Editing a nanobody against urease subunit beta

The target was urease subunit beta from Cupriavidus pinatubonensis.

Target sequence: MIPGELMAADGEIELNAGRHTASVTVANTGDRPIQVGSHFHFYETNAALSFDREATRGFRLNIAAGTAVRFEPGQTRTVELVALDGDRIVYGFNGKIMGAL

Starting nanobody (numbered sequentially, not by an antibody scheme): DVQLVESGGGLVQPGGSLRLSCAASGFTFSSYNMGWFRQAPGKEREFIGAITSNGGTTYYAVSEKGRFTISRDNSKNTLYLQMNSLRPEDTAVYYCAAKRDPRPSFRPEDYDYWGQGTLVTVSS

The two are predicted to dock like this:
């Protein structure tokens, strides 16, 4: 079943929980490279990464699945994040699609 | 008394640009995240984008990616929305909103204060 195709009821999953993006500037204040994978909850990244951390609750890197961004020591860069969307936790309307991660 | 007052709305041709302002008073502007929403006739209020209290993080709805830019000037207690490449579908009343909770939220019910709105009409 394709996400967003209906079933029922709540076919606007993207909707509301959706695909919002964020732009955040991140500094690696440590002395070692730090790699963050595409699926990782950005709020929980290594504490040596300095950024507006509360602003990233519920977000992950907006990059291809299975890839990662590497932050070199002393590097500051701006990254785009995307909401951890509710594909998997839509509204709990259907036991087969209730996401839940 | 908290006040948010939007301005800068008006009639603009498709492809044009418009800059909205939201003047804030009655609260500590630099302590609030700010957001922009819009509401077209017959539709629910739709999230456009938001910016954190210090301006360090911006958020955008996917549908507006690349066309709209949010900024704020805490020394002037003012929030801005620069809109480019406007389309007839952007016709709506545009609202600014403020929330104290620093966590990101994109739902109207999570915002504490609202302006009265400014009408933007995109038409040839």
């Amino acid at each position: 079943m394709i996400p967003g195709e209906l079933m029922a009821a709540d076919g606007e999953i993207e909707l509301n929980a959706g695909r919002h993006t964020a732009s955040v500037t991140v500094a690696n204040t440590g002395d070692r490279p730090i790699q963050v994978g595409s699926h990782f909850h950005f709020y929980e990244t290594n504490a040596a990464l300095s950024f507006d951390r509360e602003a990233t609750r519920g977000f992950r890197l907006n990059i291809a699945a299975g890839t990662a961004v590497r932050f070199e020591p002393g590097q500051t860069r701006t990254v785009e994040l995307v909401a951890l969307d509710g594909d998997r936790i839509v509204y709990g309307f259907n036991g087969k699609i209730m996401g839940a991660l | 008394d908290v006040q948010l007052v939007e301005s800068g709305g008006g009639l603009v041709q498709p492809g044009g640009s418009l800059r909205l302002s939201c003047a804030a008073s009655g609260f500590t502007f630099s302590s609030y995240n700010m957001g922009w929403f819009r509401q077209a006739p017959g539709k629910e209020r739709e999230f456009i984008g938001a910016i954190t209290s210090n301006g360090g993080t911006t958020y955008y709805a996917v549908s507006e990616k690349g066309r709209f830019t949010i900024s704020r000037d805490n020394s002037k207690n003012t929030l801005y929305l620069q809109m480019n490449s406007l389309r007839p579908e952007d016709t709506a009343v545009y609202y600014c909103a403020a929330k104290r909770d620093p966590r990101p939220s994109f739902r109207p019910e999570d915002y504490d204060y609202w302006g009265q709105g400014t009408l933007v009409t995109v038409s040839s």

All structures and binding effects described here were predicted by computation, and none should be taken as an experimental result.

The first trial changed P to T at position 104, in the binder's CDR3 loop. In silico, this variant's affinity declined relative to the reference, meaning the best design so far, here the starting nanobody. Neither version could be placed reliably on the target, so no contacts could explain the decline. P104 stayed.

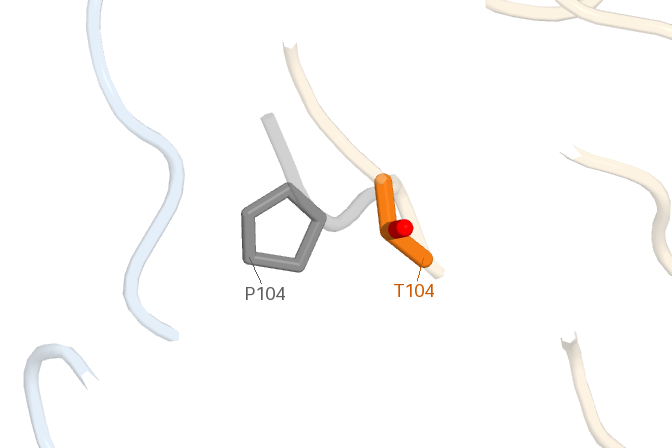
P to T at position 104, with the old binder overlaid on the new pose and the old side chain in gray, the new in orange; target residues, blue in these close-ups, were too distant to draw. In every panel, a dashed line is a polar contact in that particular model; a bond that most other predictions lack is treated as absent in the text.

Let's talk about P to E at position 104. It was predicted to hurt binding to the target. Again there was no dependable pose to inspect. Proline restricts the backbone in a way that threonine and glutamate do not, so both edits may have loosened a useful loop shape. The reference was unchanged.

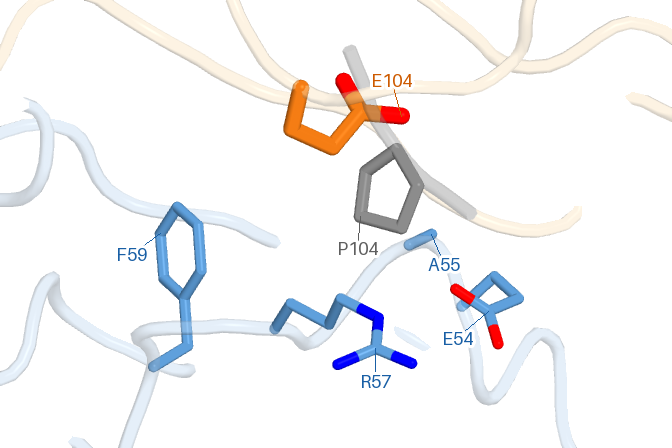
P to E at position 104, with target residues E54, A55, R57 and F59.

Next came G to S at position 56, in CDR2. Honestly, the mutant looked like a wash in the predictions. Serine added a small polar side chain where there had been none, but the binder's placement was uncertain both before and after, leaving little to interpret. G56 was kept.

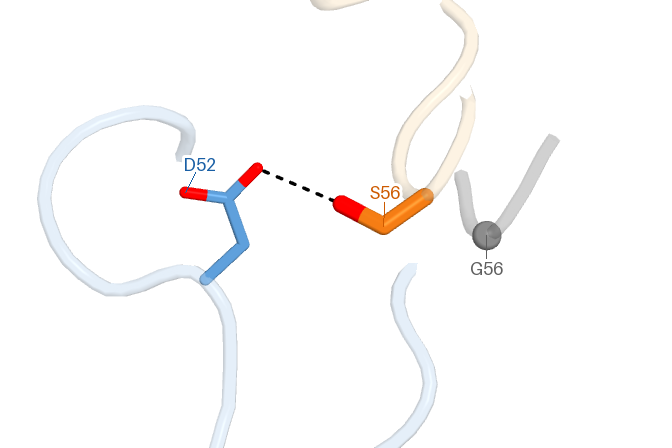
G to S at position 56, with target residue D52.

With T to V at position 57, in CDR2, the binder's predicted association with the target seemed to improve. The design with T57 had no reliable pose, whereas V57 nestled against target V24, D52 and A55. Valine has nearly the shape of threonine, with a methyl group in place of the hydroxyl, and that probably suited the nonpolar side chains of target V24 and A55. This variant became the reference.

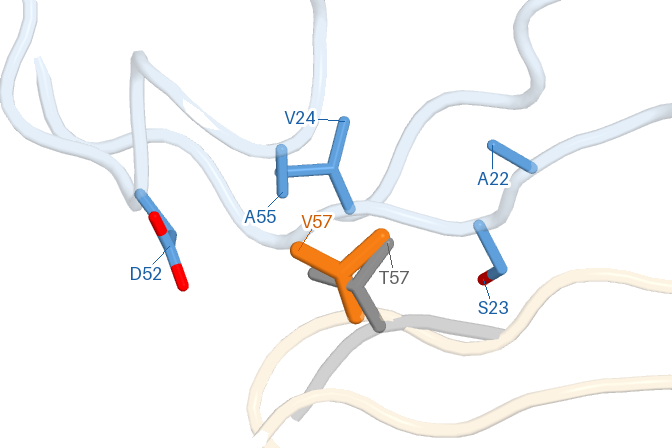
T to V at position 57, with target residues A22, S23, V24, D52 and A55.

The following trial changed E to S at position 109, in CDR3. In silico, affinity was on par with the reference. E109 had made no consistent contact, while S109 formed a hydrogen bond to target E12. Elsewhere, binder E44 met target G11, binder R107 gained a backbone hydrogen bond to target E14, and binder V62 moved from target R19 to G18. The added contacts brought no clear predicted benefit, and the edit was dropped.

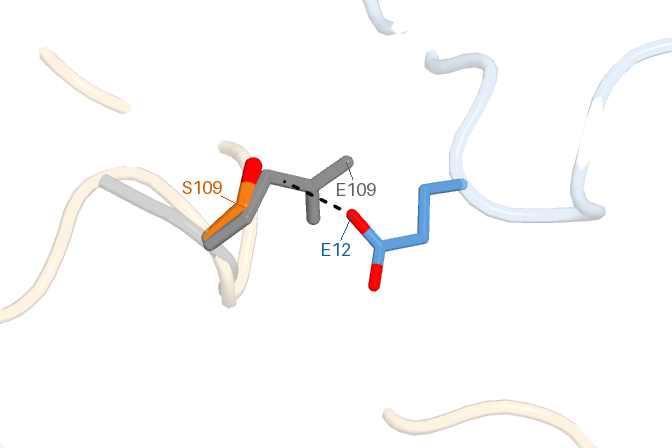
E to S at position 109, with target residue E12 and the old binder overlaid on the new pose.

Consider S to G at position 105, also in CDR3. It left predicted binding about where it was. Neither residue engaged the target steadily, but other contacts changed. Binder T52 and N54 gained hydrogen bonds to target D52, and the backbone of binder G56 paired with that of target T25. Meanwhile, binder F47 left target H20, and binder R103 and P104 left target R57. The gains and losses may have cancelled out. The reference kept S105.

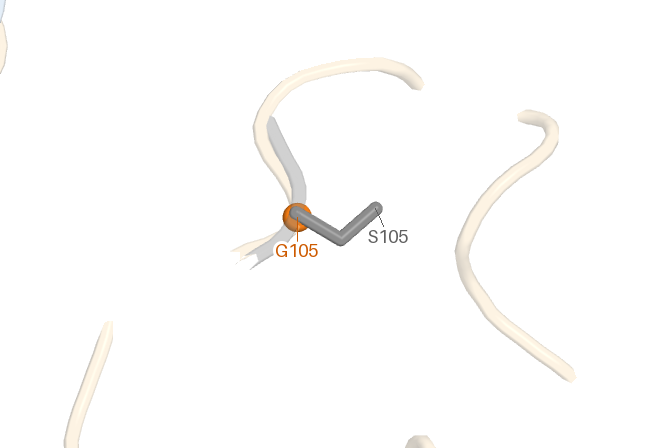
S to G at position 105, with the old binder overlaid on the new pose and no target residue near enough to draw.

Honestly, the mutant with S to A at position 53, in CDR2, looked no better or worse in the predictions. Neither serine nor alanine had a lasting contact with the target. The pose shifted, giving binder E44 a hydrogen bond to target N16, while binder V62 rested against target G18 and formed a backbone hydrogen bond with target R19. The rearrangement offered no evident advantage, so the edit was set aside.

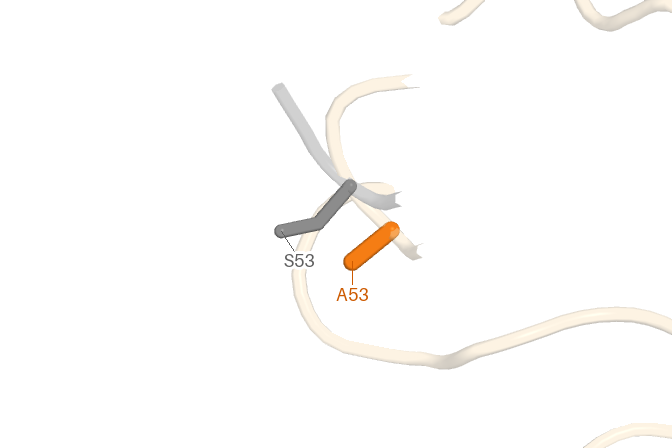
S to A at position 53, with no target residue near enough to draw.

With N to T at position 54, in CDR2, the modelled association seemed to improve greatly. N54 had only grazed target D52, whereas T54 formed a hydrogen bond to it. Binder T52 also bonded to that aspartate, and the backbone of binder G56 paired with that of target T25. A threonine hydroxyl is a good donor for a carboxylate, and its branched side chain may have steadied the loop. Similar bonds had appeared with the edit at position 105, but here no contacts were lost in exchange. The new reference carried T54 and V57.

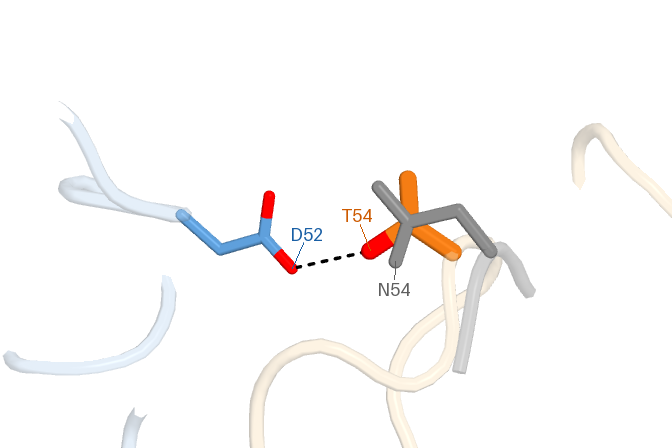
N to T at position 54, with target residue D52.

S to A at position 53 was then tried on this reference. In silico, the variant's affinity was about level with it. Position 53 still made no steady contact, although binder R103 now leaned on target A100 and formed a hydrogen bond to its backbone. The serine hydroxyl appeared dispensable in both backgrounds, but removing it gained nothing, and S53 stayed.

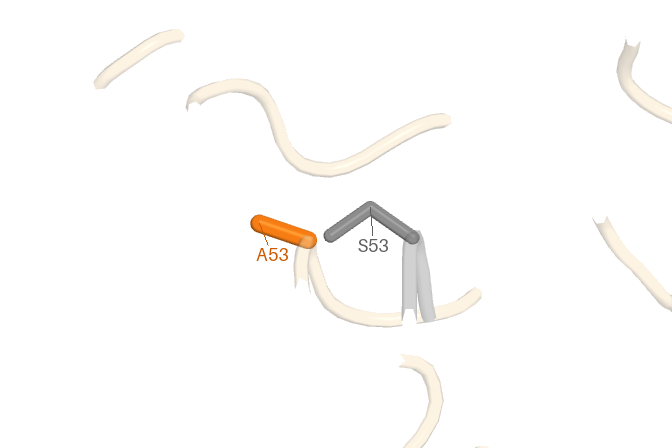
S to A at position 53, with no target residue within drawing distance.

Let's talk about P to R at position 104. It was predicted to hurt binding severely. In the reference, P104 lay against target A55, R57 and F59, but with arginine the binder could no longer be placed with confidence. A long, positively charged side chain was plausibly a poor substitute for a compact ring, especially beside target R57. Charge could not be the whole story, since threonine and glutamate had also fared worse here. The edit was discarded.

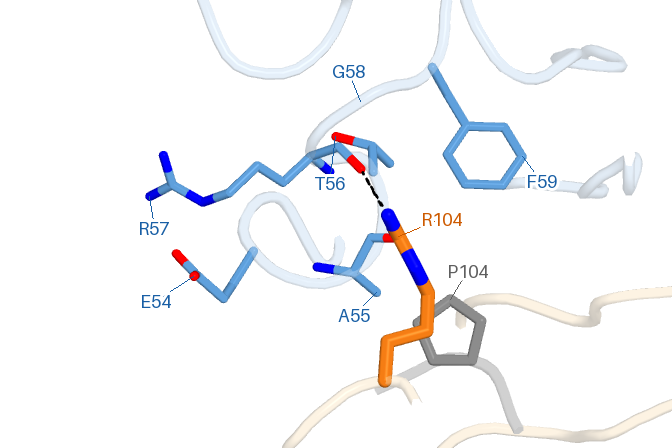
P to R at position 104, with target residues E54 through F59.

The next edit was G to Q at position 56. Honestly, this mutant looked like a large step backward in predicted binding. Q56 preserved the backbone hydrogen bond with target T25 and added contact with target D52. Binder R103 also reached target E54 and Y91, and binder P104 gained a backbone hydrogen bond to target Y91. These gains did not explain the result. Glutamine may have strained the turn or crowded target D52, though the smaller serine had been tolerated in the starting design. G56 remained.

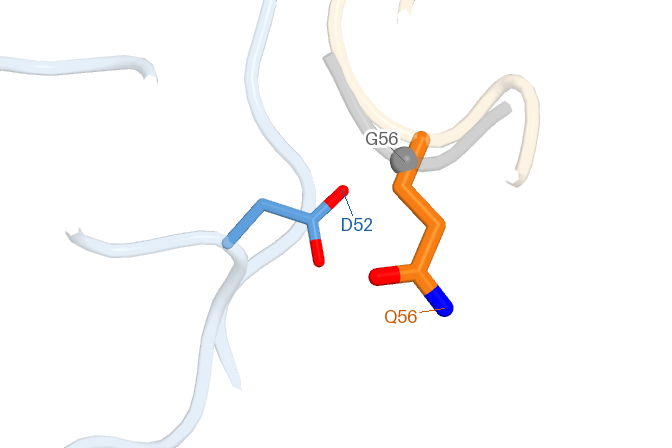
G to Q at position 56, with target residue D52.

With P to M at position 104, the computed association seemed to deteriorate sharply. Where proline had sat against target A55, R57 and F59, methionine only brushed target E54, A55 and G92. Binder Y59 lost its packing and hydrogen bond with target A55 and moved to target H20 and T21. Binder Y60 traded its backbone pairing with target T21 for a bond to target H20. Being nonpolar was apparently not enough at position 104, and the disturbance reached well beyond CDR3. The reference stood.

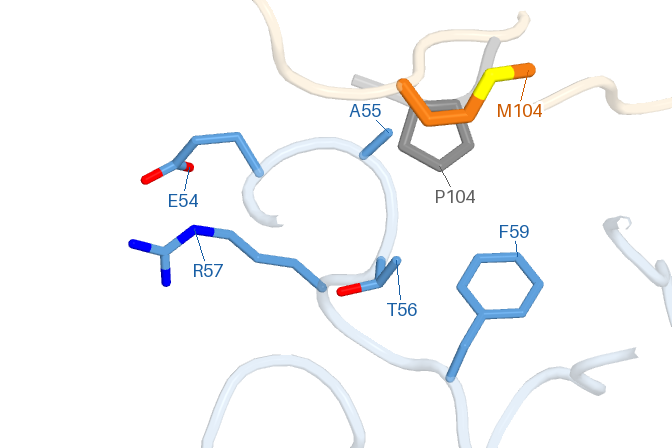
P to M at position 104, with target residues E54, A55, T56, R57 and F59.

Another trial changed Y to W at position 59, in CDR2. In silico, affinity fell relative to the reference. Tryptophan still covered target A22, A55 and F59, but the hydrogen bond from tyrosine to the backbone of target A55 disappeared. Binder V62 gained a backbone hydrogen bond with target R19, evidently without making up the difference. The site seemed to favor an aromatic ring together with a well-placed hydroxyl, and Y59 was retained.

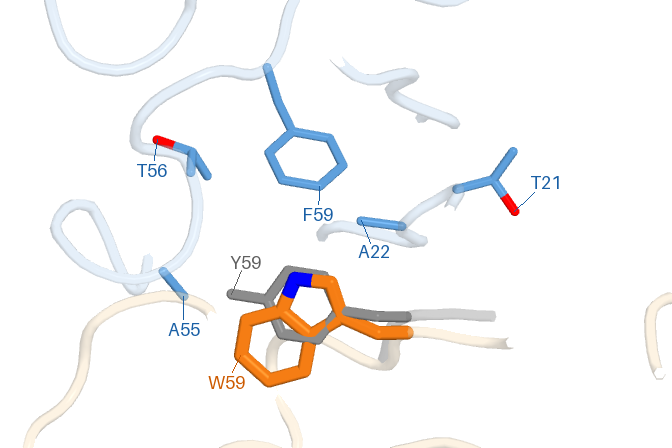
Y to W at position 59, with target residues T21, A22, A55, T56 and F59.

Now take V to I at position 57. It was predicted to weaken binding greatly. Valine had fitted against target V24, D52 and A55, whereas the isoleucine variant had no trustworthy pose. Isoleucine is larger by just one methylene group, which suggested that there was little spare room. Together with the earlier threonine, this pointed to a site selective for both size and nonpolar character. V57 stayed.

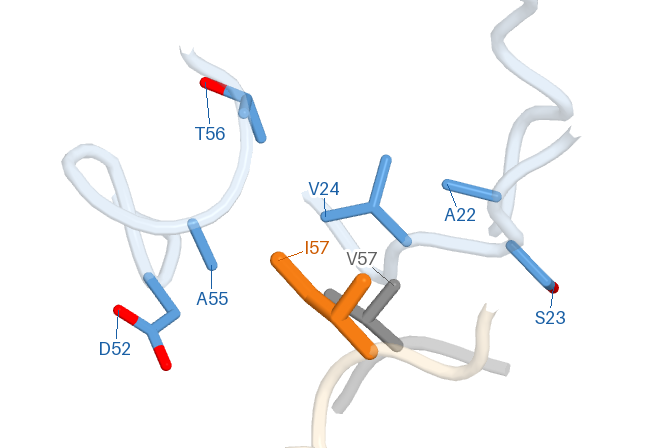
V to I at position 57, with target residues A22, S23, V24, D52, A55 and T56.

Honestly, the mutant with P to Y at position 104 looked like a step backward in the predictions. Tyrosine kept proline's contact with target F59, gave up target A55 and R57, and lay against target H20 and Y91, with a hydrogen bond to that histidine. Binder F106 moved from target F59 to Y91, and binder R103 met target G92. The new contacts may explain why tyrosine cost less than arginine or methionine, but they apparently could not replace proline's fit. The edit was not kept.

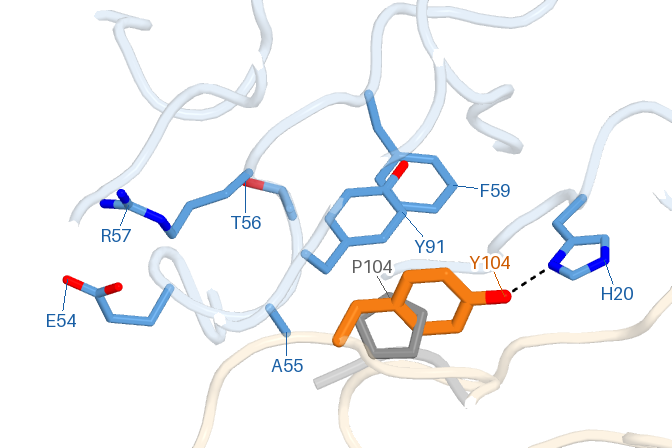
P to Y at position 104, with target residues including H20, A55, R57, F59 and Y91.

With T to L at position 58, in CDR2, the predicted association seemed to hold. Both residues formed a hydrogen bond with target S23, backbone to backbone, which probably explained why the side chain mattered little. Binder E44 gained contact with target G92, binder R107 met target I97, and the backbone of binder P102 bonded to that of target A55, all without clear benefit. The reference kept T58.

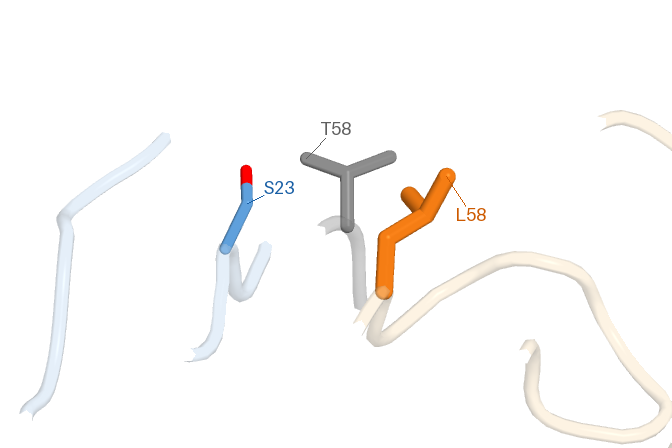
T to L at position 58, with target residue S23.

S to G at position 105 was tried again, now with T54 present. In silico, the variant's affinity improved over the reference. Neither residue touched the target consistently, so the contacts did not account for the gain. Glycine permits backbone angles that serine disfavors, and it may have eased the loop between binder P104 and F106 once CDR2 was better anchored. An edit that had been neutral in one background was carried forward in this one.

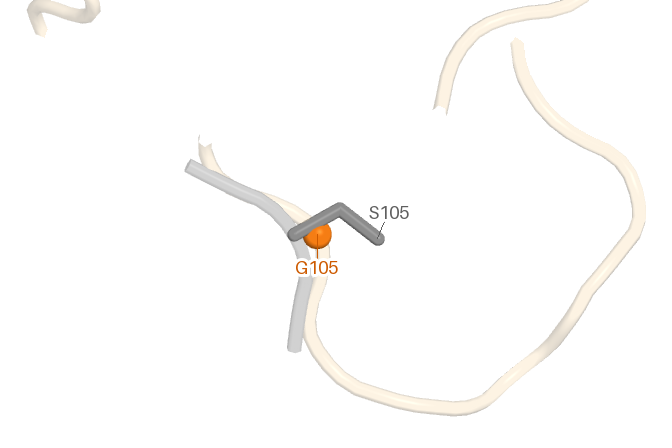
S to G at position 105, with no target residue near enough to draw.

The best design overall combined N to T at position 54, T to V at position 57 and S to G at position 105. It was predicted to bind far better than the starting nanobody, and its interface was modelled with confidence.

Final sequence: DVQLVESGGGLVQPGGSLRLSCAASGFTFSSYNMGWFRQAPGKEREFIGAITSTGGVTYYAVSEKGRFTISRDNSKNTLYLQMNSLRPEDTAVYYCAAKRDPRPGFRPEDYDYWGQGTLVTVSS

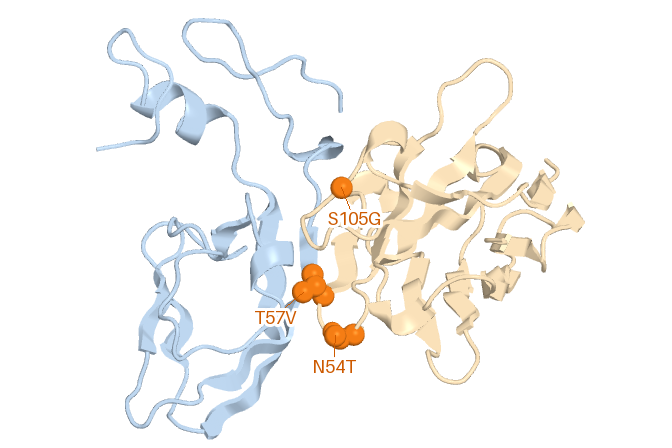
The whole final complex, with the target in pale blue, the binder in pale orange and the side chains that differ from the start as orange spheres.

For this target, the predictions favored a binder whose CDR2 and adjoining framework ran along a target strand, with binder G56, T58 and Y60 pairing through their backbones with target T25, S23 and T21, respectively. Around that pairing, they favored small hydroxyl donors, binder T52 and T54, facing target D52. Binder position 57 was best served by a compact nonpolar valine against target V24, D52 and A55. Binder position 59 did better with tyrosine, which both covered target A22, A55 and F59 and bonded to the backbone of target A55.

In CDR3, the predictions favored proline at position 104 against target A55, R57 and F59, followed by glycine once T54 was in place. Binder P102 and R103 rested on target E54 and R57, respectively, and binder F106 on target H20 and F59. From the framework, binder F47 met target H20, binder V62 met target R19, and binder K65 formed a salt bridge with target E80. These supporting residues, like binder T52 and Y60, were never edited, so their preferences remained untested.

The changes to avoid, as far as the predictions showed, were replacing binder P104, putting a long side chain at position 56, making position 57 polar or larger, and exchanging Y59 for tryptophan. Edits at binder positions 53, 58 and 109 made little difference. Extra contacts alone were a poor guide, and the predictions instead favored modest edits that suited the size and chemistry of the site while preserving the backbone pairing.